Scientist: The target is bacterial fluoroacetyl-CoA thioesterase: MSAEIKPGLKGEARIKVDENSTAITYESGSVRVFATPAMVRLMEKAALSSVDPLLEPGLTTVGTKVEVKHLSATPVGMEVVVTSRLVEADGKRLLFEVEARDEAELIGSGLHERFIVKKESFLKRTEGKLTSR

The starting minibinder is: SKLPVEVELEEEDGYYILSITLTKTYYEDLDGIDIKMEYIYTFVAKFPKDGDDSALDAALAAFEALYKVLAQ

Modelled complex:
């Protein structure tokens, strides 16, 4: 039973910045700050979590676009909250606005696009890479 | 793989504003449809012209982590 996937749908995800989400873990120097790919992953999680449970069984979404700015560094120990809002639904294409805020300020924002796919079909394609080398 | 990187430096009222943009695009077949995958990331750092730039170093480290992930 699907619920309505339409503009205005919201998602949220949170993280307390720790060593596993810093630039050090990505081998990008010795500074203990929230890494940009960790912020992007959290943005994707917020959007995915808002929509995938509402899909008919056998469907999921895959990320197809990220267009974001990272505006401010966040130290270990702070909480980051990401929110997403579906702004456009066009067939299988879902466009979200995403924002990340730490305890002090907005630290990132932009657009994220997801595309509805069949889980089985997507998995078969992924496994096909092993045999088509 | 090599990624296009664009760098812009602006000045505003005693500050530098550095913007670094990474772009990665490629096509993927999703359920029989050829979809353009598009990733555009802009890092923005604003720091005083004659001040401590340690915050810039921190911000660049966060961004460099992204470059390494995307360029793999």
């Amino acid at each position: 039973m699907s619920a309505e996937i339409k503009p205005g749908l919201k998602g949220e995800a949170r993280i307390k910045v720790d060593e596993n989400s810093t630039a050090i873990t990505y081998e990008s120097g010795s500074v203990r700050v929230f890494a940009t790919p960790a912020m992007v992953r959290l943005m994707e999680k917020a959007a995915l979590s808002s929509v995938d449970p509402l899909l008919e069984p056998g469907l999921t979404t895959v990320g197809t676009k990220v267009e974001v700015k990272h505006l401010s560094a966040t130290p270990v120990g702070m909480e980051v909250v990401v929110t997403s809002r579906l702004v456009e639904a066009d067939g299988k294409r879902l466009l979200f606005e995403v924002e990340a805020r730490d305890e002090a300020e907005l630290i990132g924002s932009g657009l994220h696009e997801r595309f509805i796919v069949k889980k089985e079909s997507f998995l078969k394609r992924t496994e096909g890479k092993l045999t088509s080398r | 793989s090599k990624l296009p990187v664009e760098v812009e430096l602006e000045e505003e009222d005693g500050y530098y504003i550095l913007s670094i943009t990474l772009t990665k695009t490629y096509y993927e077949d999703l359920d029989g449809i050829d979809i353009k995958m598009e990733y555009i990331y802009t890092f923005v750092a604003k720091f005083p012209k004659d001040g401590d730039d340690s915050a810039l170093d921190a911000a660049l480290a966060a961004f460099e982590a992204l470059y390494k992930v995307l360029a793999q």

All structures and outcomes here are computed, not measured, and real binding may differ.

Does mutating binder leucine 30 to histidine sacrifice binding strength?

Colleague: Yes, predicted strength drops. Leu30, on the second strand, rests against target Val62, Phe115, Val117 and Phe122. Histidine keeps only the valines, suggesting that a polar ring suits this greasy patch poorly.

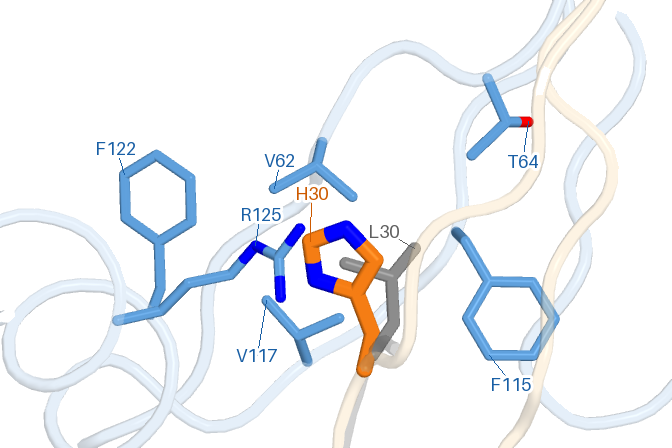
Leucine 30 (gray) to histidine (orange), with target residues including Phe115 and Phe122 in blue. The close-ups each come from a single predicted structure, whose polar contacts are dashed; a bond that most other predictions lack is treated as absent in the text.

Scientist: Rate glutamate 38 to proline: helps, hurts, or neutral?

Colleague: It hurts, by prediction. Glu38, on the binder's third strand, forms backbone hydrogen bonds with target Thr64 and Val66. Proline lacks an amide hydrogen and loses the Thr64 bond, probably weakening the strand pairing.

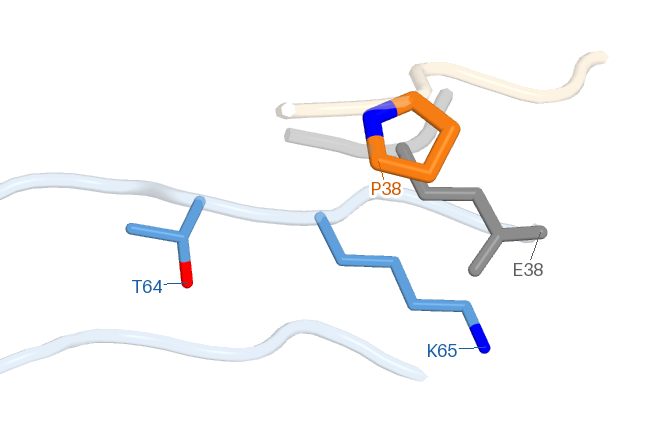
Glutamate 38 to proline, with target Thr64 and Lys65.

Scientist: Does glutamate 38 to aspartate impair binding?

Colleague: Yes, modelled binding is impaired. The shorter side chain keeps its charge and both backbone bonds survive, so these contacts don't explain the decline.

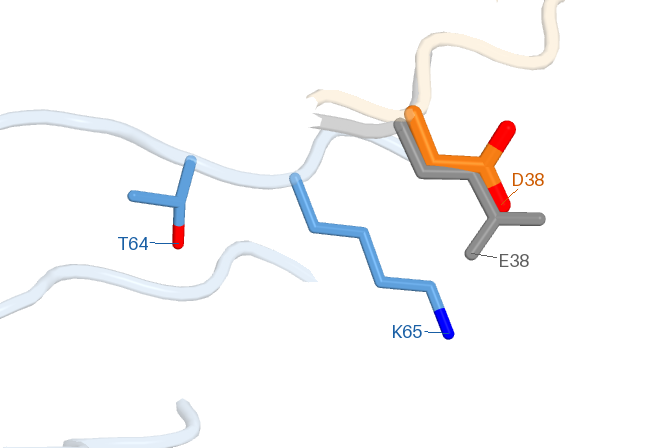
Glutamate 38 to aspartate, with target Thr64 and Lys65.

Scientist: Is lysine 68 to asparagine harmful or helpful to the complex?

Colleague: Neither; the prediction is roughly neutral. From the binder's helix, lysine hydrogen-bonds to the backbone of target Glu27. Asparagine also reaches that of Tyr26, but losses elsewhere may offset this. The start remains the running best.

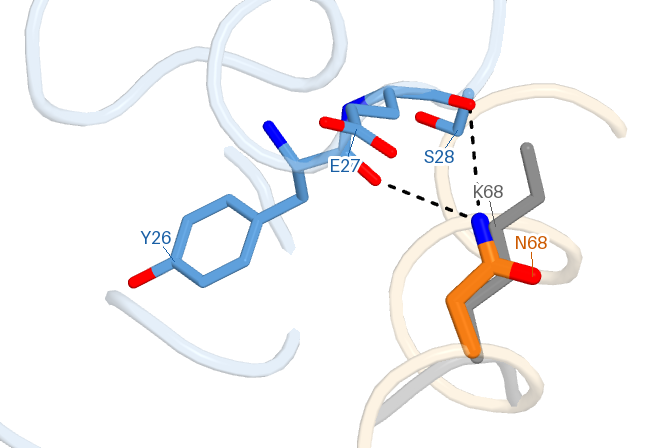
Lysine 68 to asparagine, with target Tyr26, Glu27 and Ser28.

Scientist: Rate aspartate 31 to alanine as positive, negative, or null for affinity.

Colleague: Negative, the model predicts. Asp31, in a binder loop, touches target Val117 and Lys118 and hydrogen-bonds to the latter's backbone. Alanine loses that bond, which likely anchors the loop.

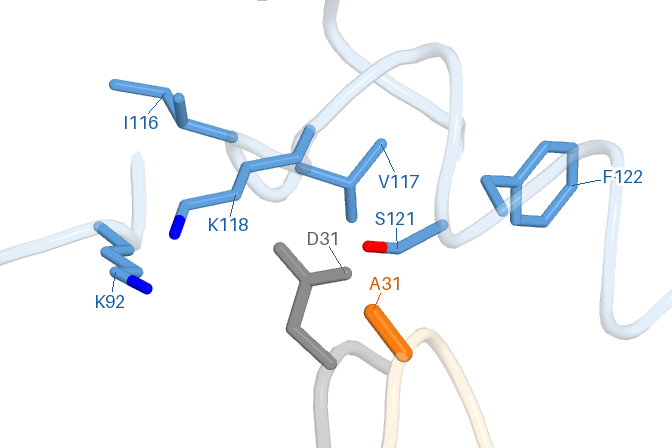
Aspartate 31 to alanine, with target Val117 and Lys118.

Scientist: Does tyrosine 39 to arginine sacrifice binding strength?

Colleague: No, predicted strength improves, and this candidate becomes the running best. On the third strand, tyrosine hydrogen-bonds to the backbone of target Gly63 and leans on Val66. Arginine only grazes Val66 here, leaving the gain unexplained.

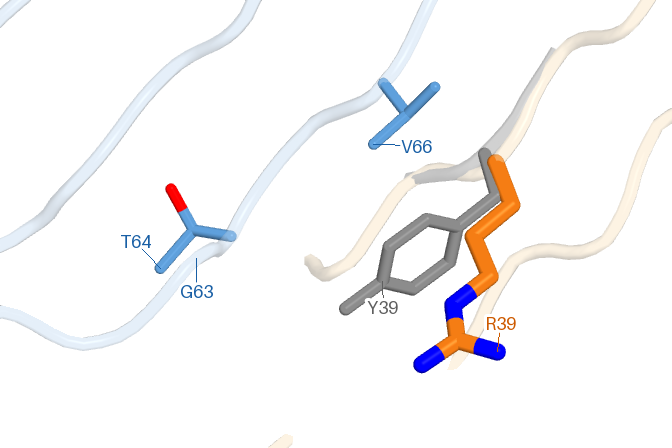
Tyrosine 39 to arginine, with target Gly63 and Val66.

Scientist: Does methionine 37 to glutamate help, hurt, or change nothing?

Colleague: It hurts predicted binding badly. Met37, on the third strand, lies against target Thr64, whereas glutamate cannot be placed reliably. Burying a charge there may be costly, though that is uncertain.

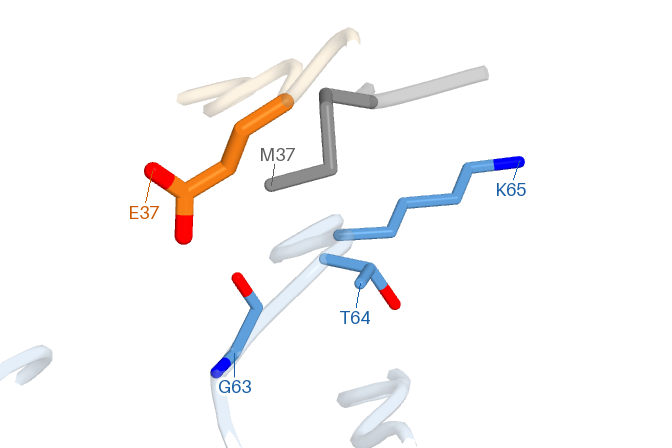
Methionine 37 to glutamate, with target Gly63, Thr64 and Lys65.

Scientist: Does glutamate 28 to tryptophan impair binding?

Colleague: Yes, severely, in the model. Glu28, on the second strand, only brushes target Arg125; tryptophan contacts Val62, Phe122 and Arg125. However, binder Leu30 loses target Phe115, and binder Asp31 loses its bond to target Lys118. The bulky ring may displace more valuable contacts.

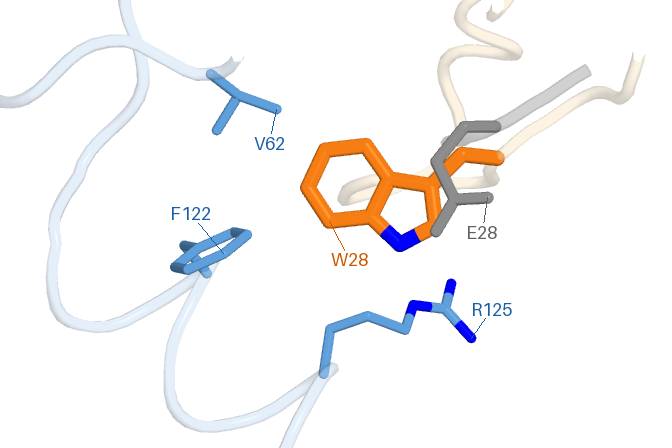
Glutamate 28 to tryptophan, with target Val62, Phe122 and Arg125.

Scientist: Is phenylalanine 43 to proline harmful or helpful?

Colleague: Neither, by prediction, so Phe43 stays. This third-strand ring touches target Thr36, while proline just skims target His70. The ring's contact appears dispensable.

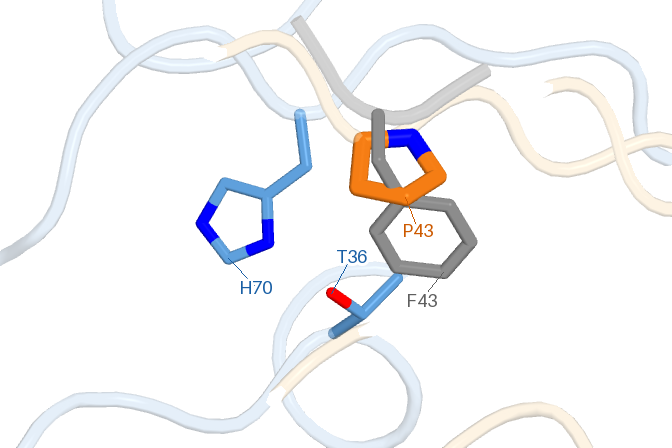
Phenylalanine 43 to proline, with target Thr36 and His70.

Scientist: Is methionine 37 to leucine positive, negative, or null for affinity?

Colleague: Strongly negative, as computed. Leucine still touches target Thr64, but binder Leu30 and Ala65 lose target Phe115 and Tyr26, respectively. Since glutamate also fares badly, the site may need methionine's combination of flexibility and nonpolar character.

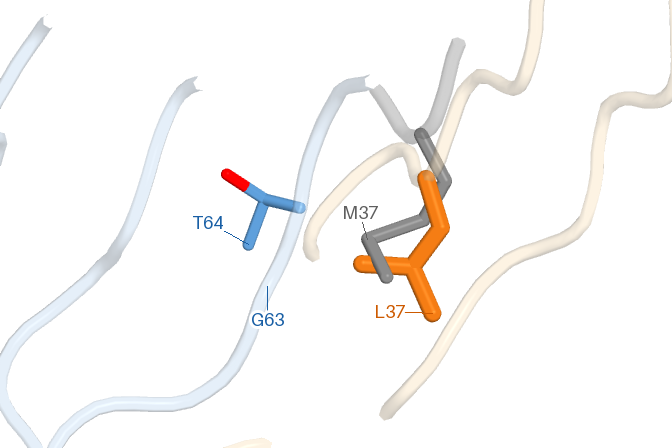
Methionine 37 to leucine, with target Gly63 and Thr64.

Scientist: Does glutamate 38 to glycine sacrifice binding strength?

Colleague: Yes, expected strength falls. In the running best, Glu38 lies against target Lys65. Glycine keeps the backbone bonds but gives up that contact, and its flexibility may loosen the strand.

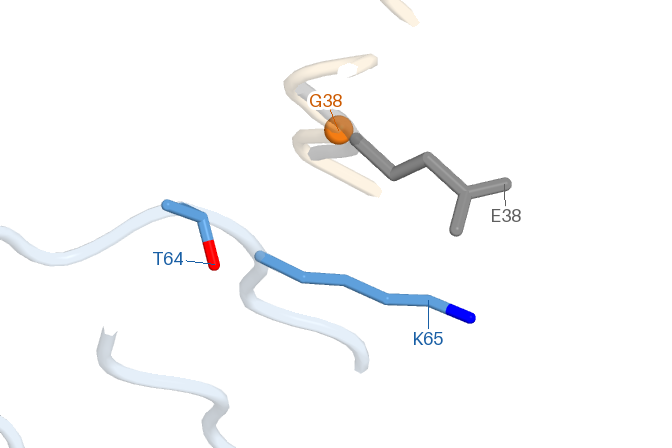
Glutamate 38 to glycine, with target Thr64 and Lys65.

Scientist: Rate glutamate 38 to arginine: helps, hurts, or neutral?

Colleague: It hurts greatly in the prediction. The backbone bonds persist, but arginine brings a positive charge beside target Lys65. Repulsion plausibly explains why it fares worse than the other replacements here.

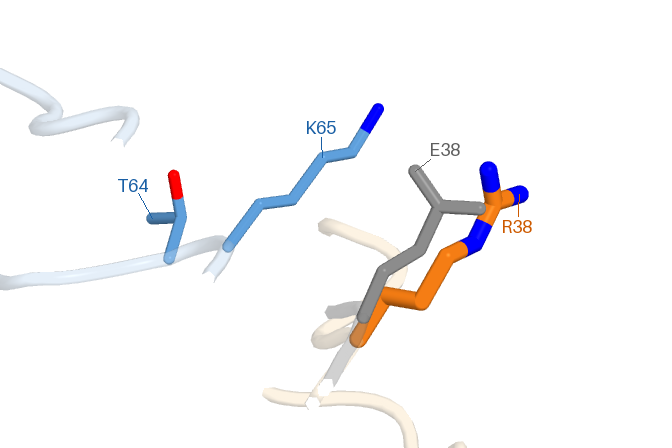
Glutamate 38 to arginine, with target Thr64 and Lys65.

Scientist: Does alanine 62 to asparagine impair binding?

Colleague: No, it improves modelled binding. Ala62, on the binder's helix, hardly reaches target Thr36. Asparagine nestles against target Ala35 and Thr36, hydrogen-bonding to the Phe34 and Thr36 backbones and the Thr36 side chain. Its amide seems well matched to these polar groups. Asn62 joins Arg39 in the running best.

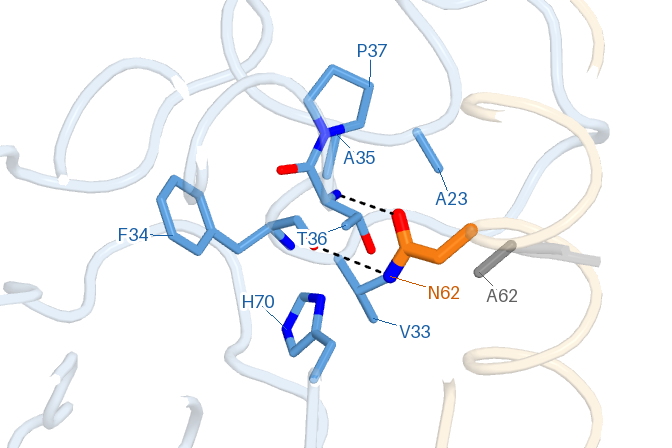
Alanine 62 to asparagine, with target Phe34, Ala35 and Thr36.

Scientist: Is leucine 66 to serine harmful or helpful to the complex?

Colleague: Helpful, the model predicts, and it is carried forward. Leu66, on the helix, presses on target Pro37; serine only grazes Thr36 and Pro37. Meanwhile binder Val69 reaches target Pro37, binder Leu30 reaches target Phe122, and binder Arg39 forms a salt bridge with target Glu44. The smaller residue may let the binder settle better.

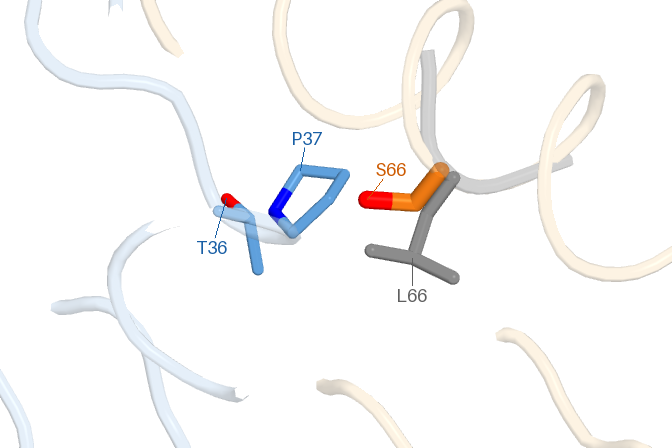
Leucine 66 to serine, with target Thr36 and Pro37.

Scientist: Rate phenylalanine 43 to glycine as positive, negative, or null for affinity.

Colleague: Null, by prediction, and the running best stands. The contact with target Thr36 disappears and glycine scarcely meets His70. As with proline, the ring seems to contribute little.

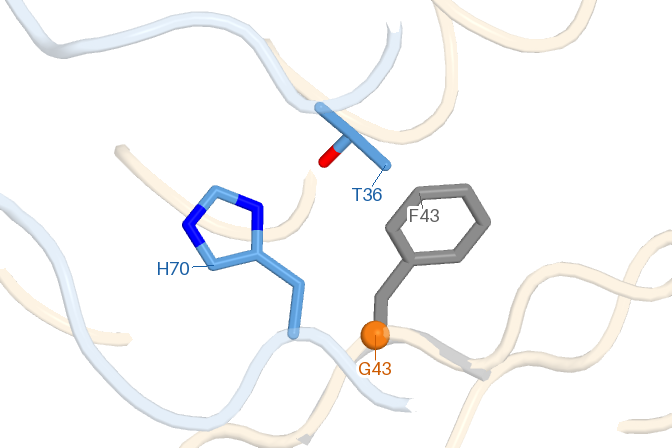
Phenylalanine 43 to glycine, with target Thr36 and His70.

Scientist: Does valine 44 to alanine sacrifice binding strength?

Colleague: No, predicted strength is preserved, though the mutation is not kept. At this third-strand position, both residues pair with the backbone of target His70 and touch Leu71, so a methyl group appears sufficient.

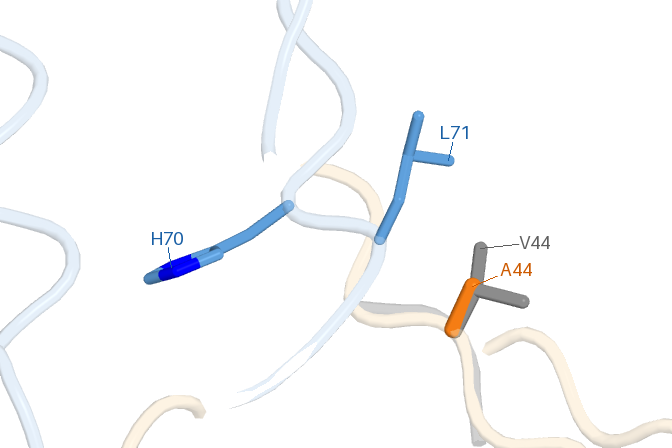
Valine 44 to alanine, with target His70 and Leu71.

Scientist: Does leucine 30 to proline help, hurt, or change nothing?

Colleague: It hurts modelled binding. Proline keeps target Val117 and Phe122 but loses Phe115. Binder Ile33 also loses Phe115, and binder Asp31 lets go of target Lys118. Like histidine, proline seems unable to cover the patch as leucine does.

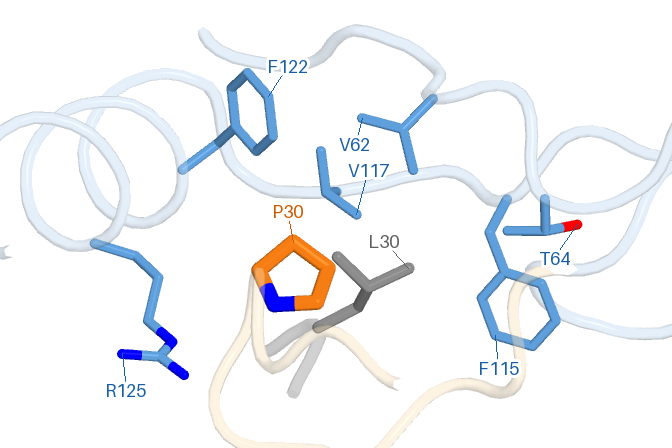
Leucine 30 to proline, with target Phe115, Val117 and Phe122.

Scientist: Which candidate is best overall?

Colleague: The one combining tyrosine 39 to arginine, alanine 62 to asparagine and leucine 66 to serine. It is predicted to be far better than the start, with a confidently modelled interface: SKLPVEVELEEEDGYYILSITLTKTYYEDLDGIDIKMERIYTFVAKFPKDGDDSALDAALANFEASYKVLAQ

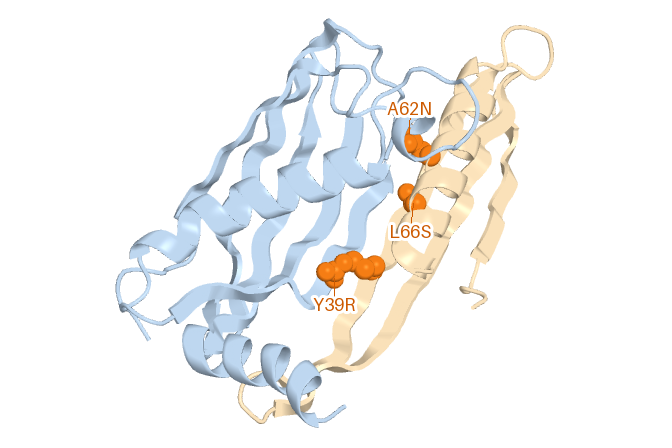
The final complex, with the target pale blue, the binder pale orange and side chains that differ from the start as orange spheres.

Scientist: What does this target want from a binder?

Colleague: The predictions favor a strand whose residues 38, 40, 42 and 44 pair through their backbones with target Thr64 to His70. Along it, they prefer methionine at 37, glutamate at 38 beside target Lys65, and arginine at 39 within reach of target Glu44. They also favor leucine at 30 on the hydrophobic patch around target Phe115, and aspartate at 31 bonding to target Lys118. On the helix, they favor a hydrogen-bonding asparagine at 62 and a small serine at 66.

Binder positions 43, 44 and 68 tolerate the mutations tried. The predictions argue against proline at 30 or 38, a bulky ring at 28, positive charge at 38, and replacing Met37, even with leucine.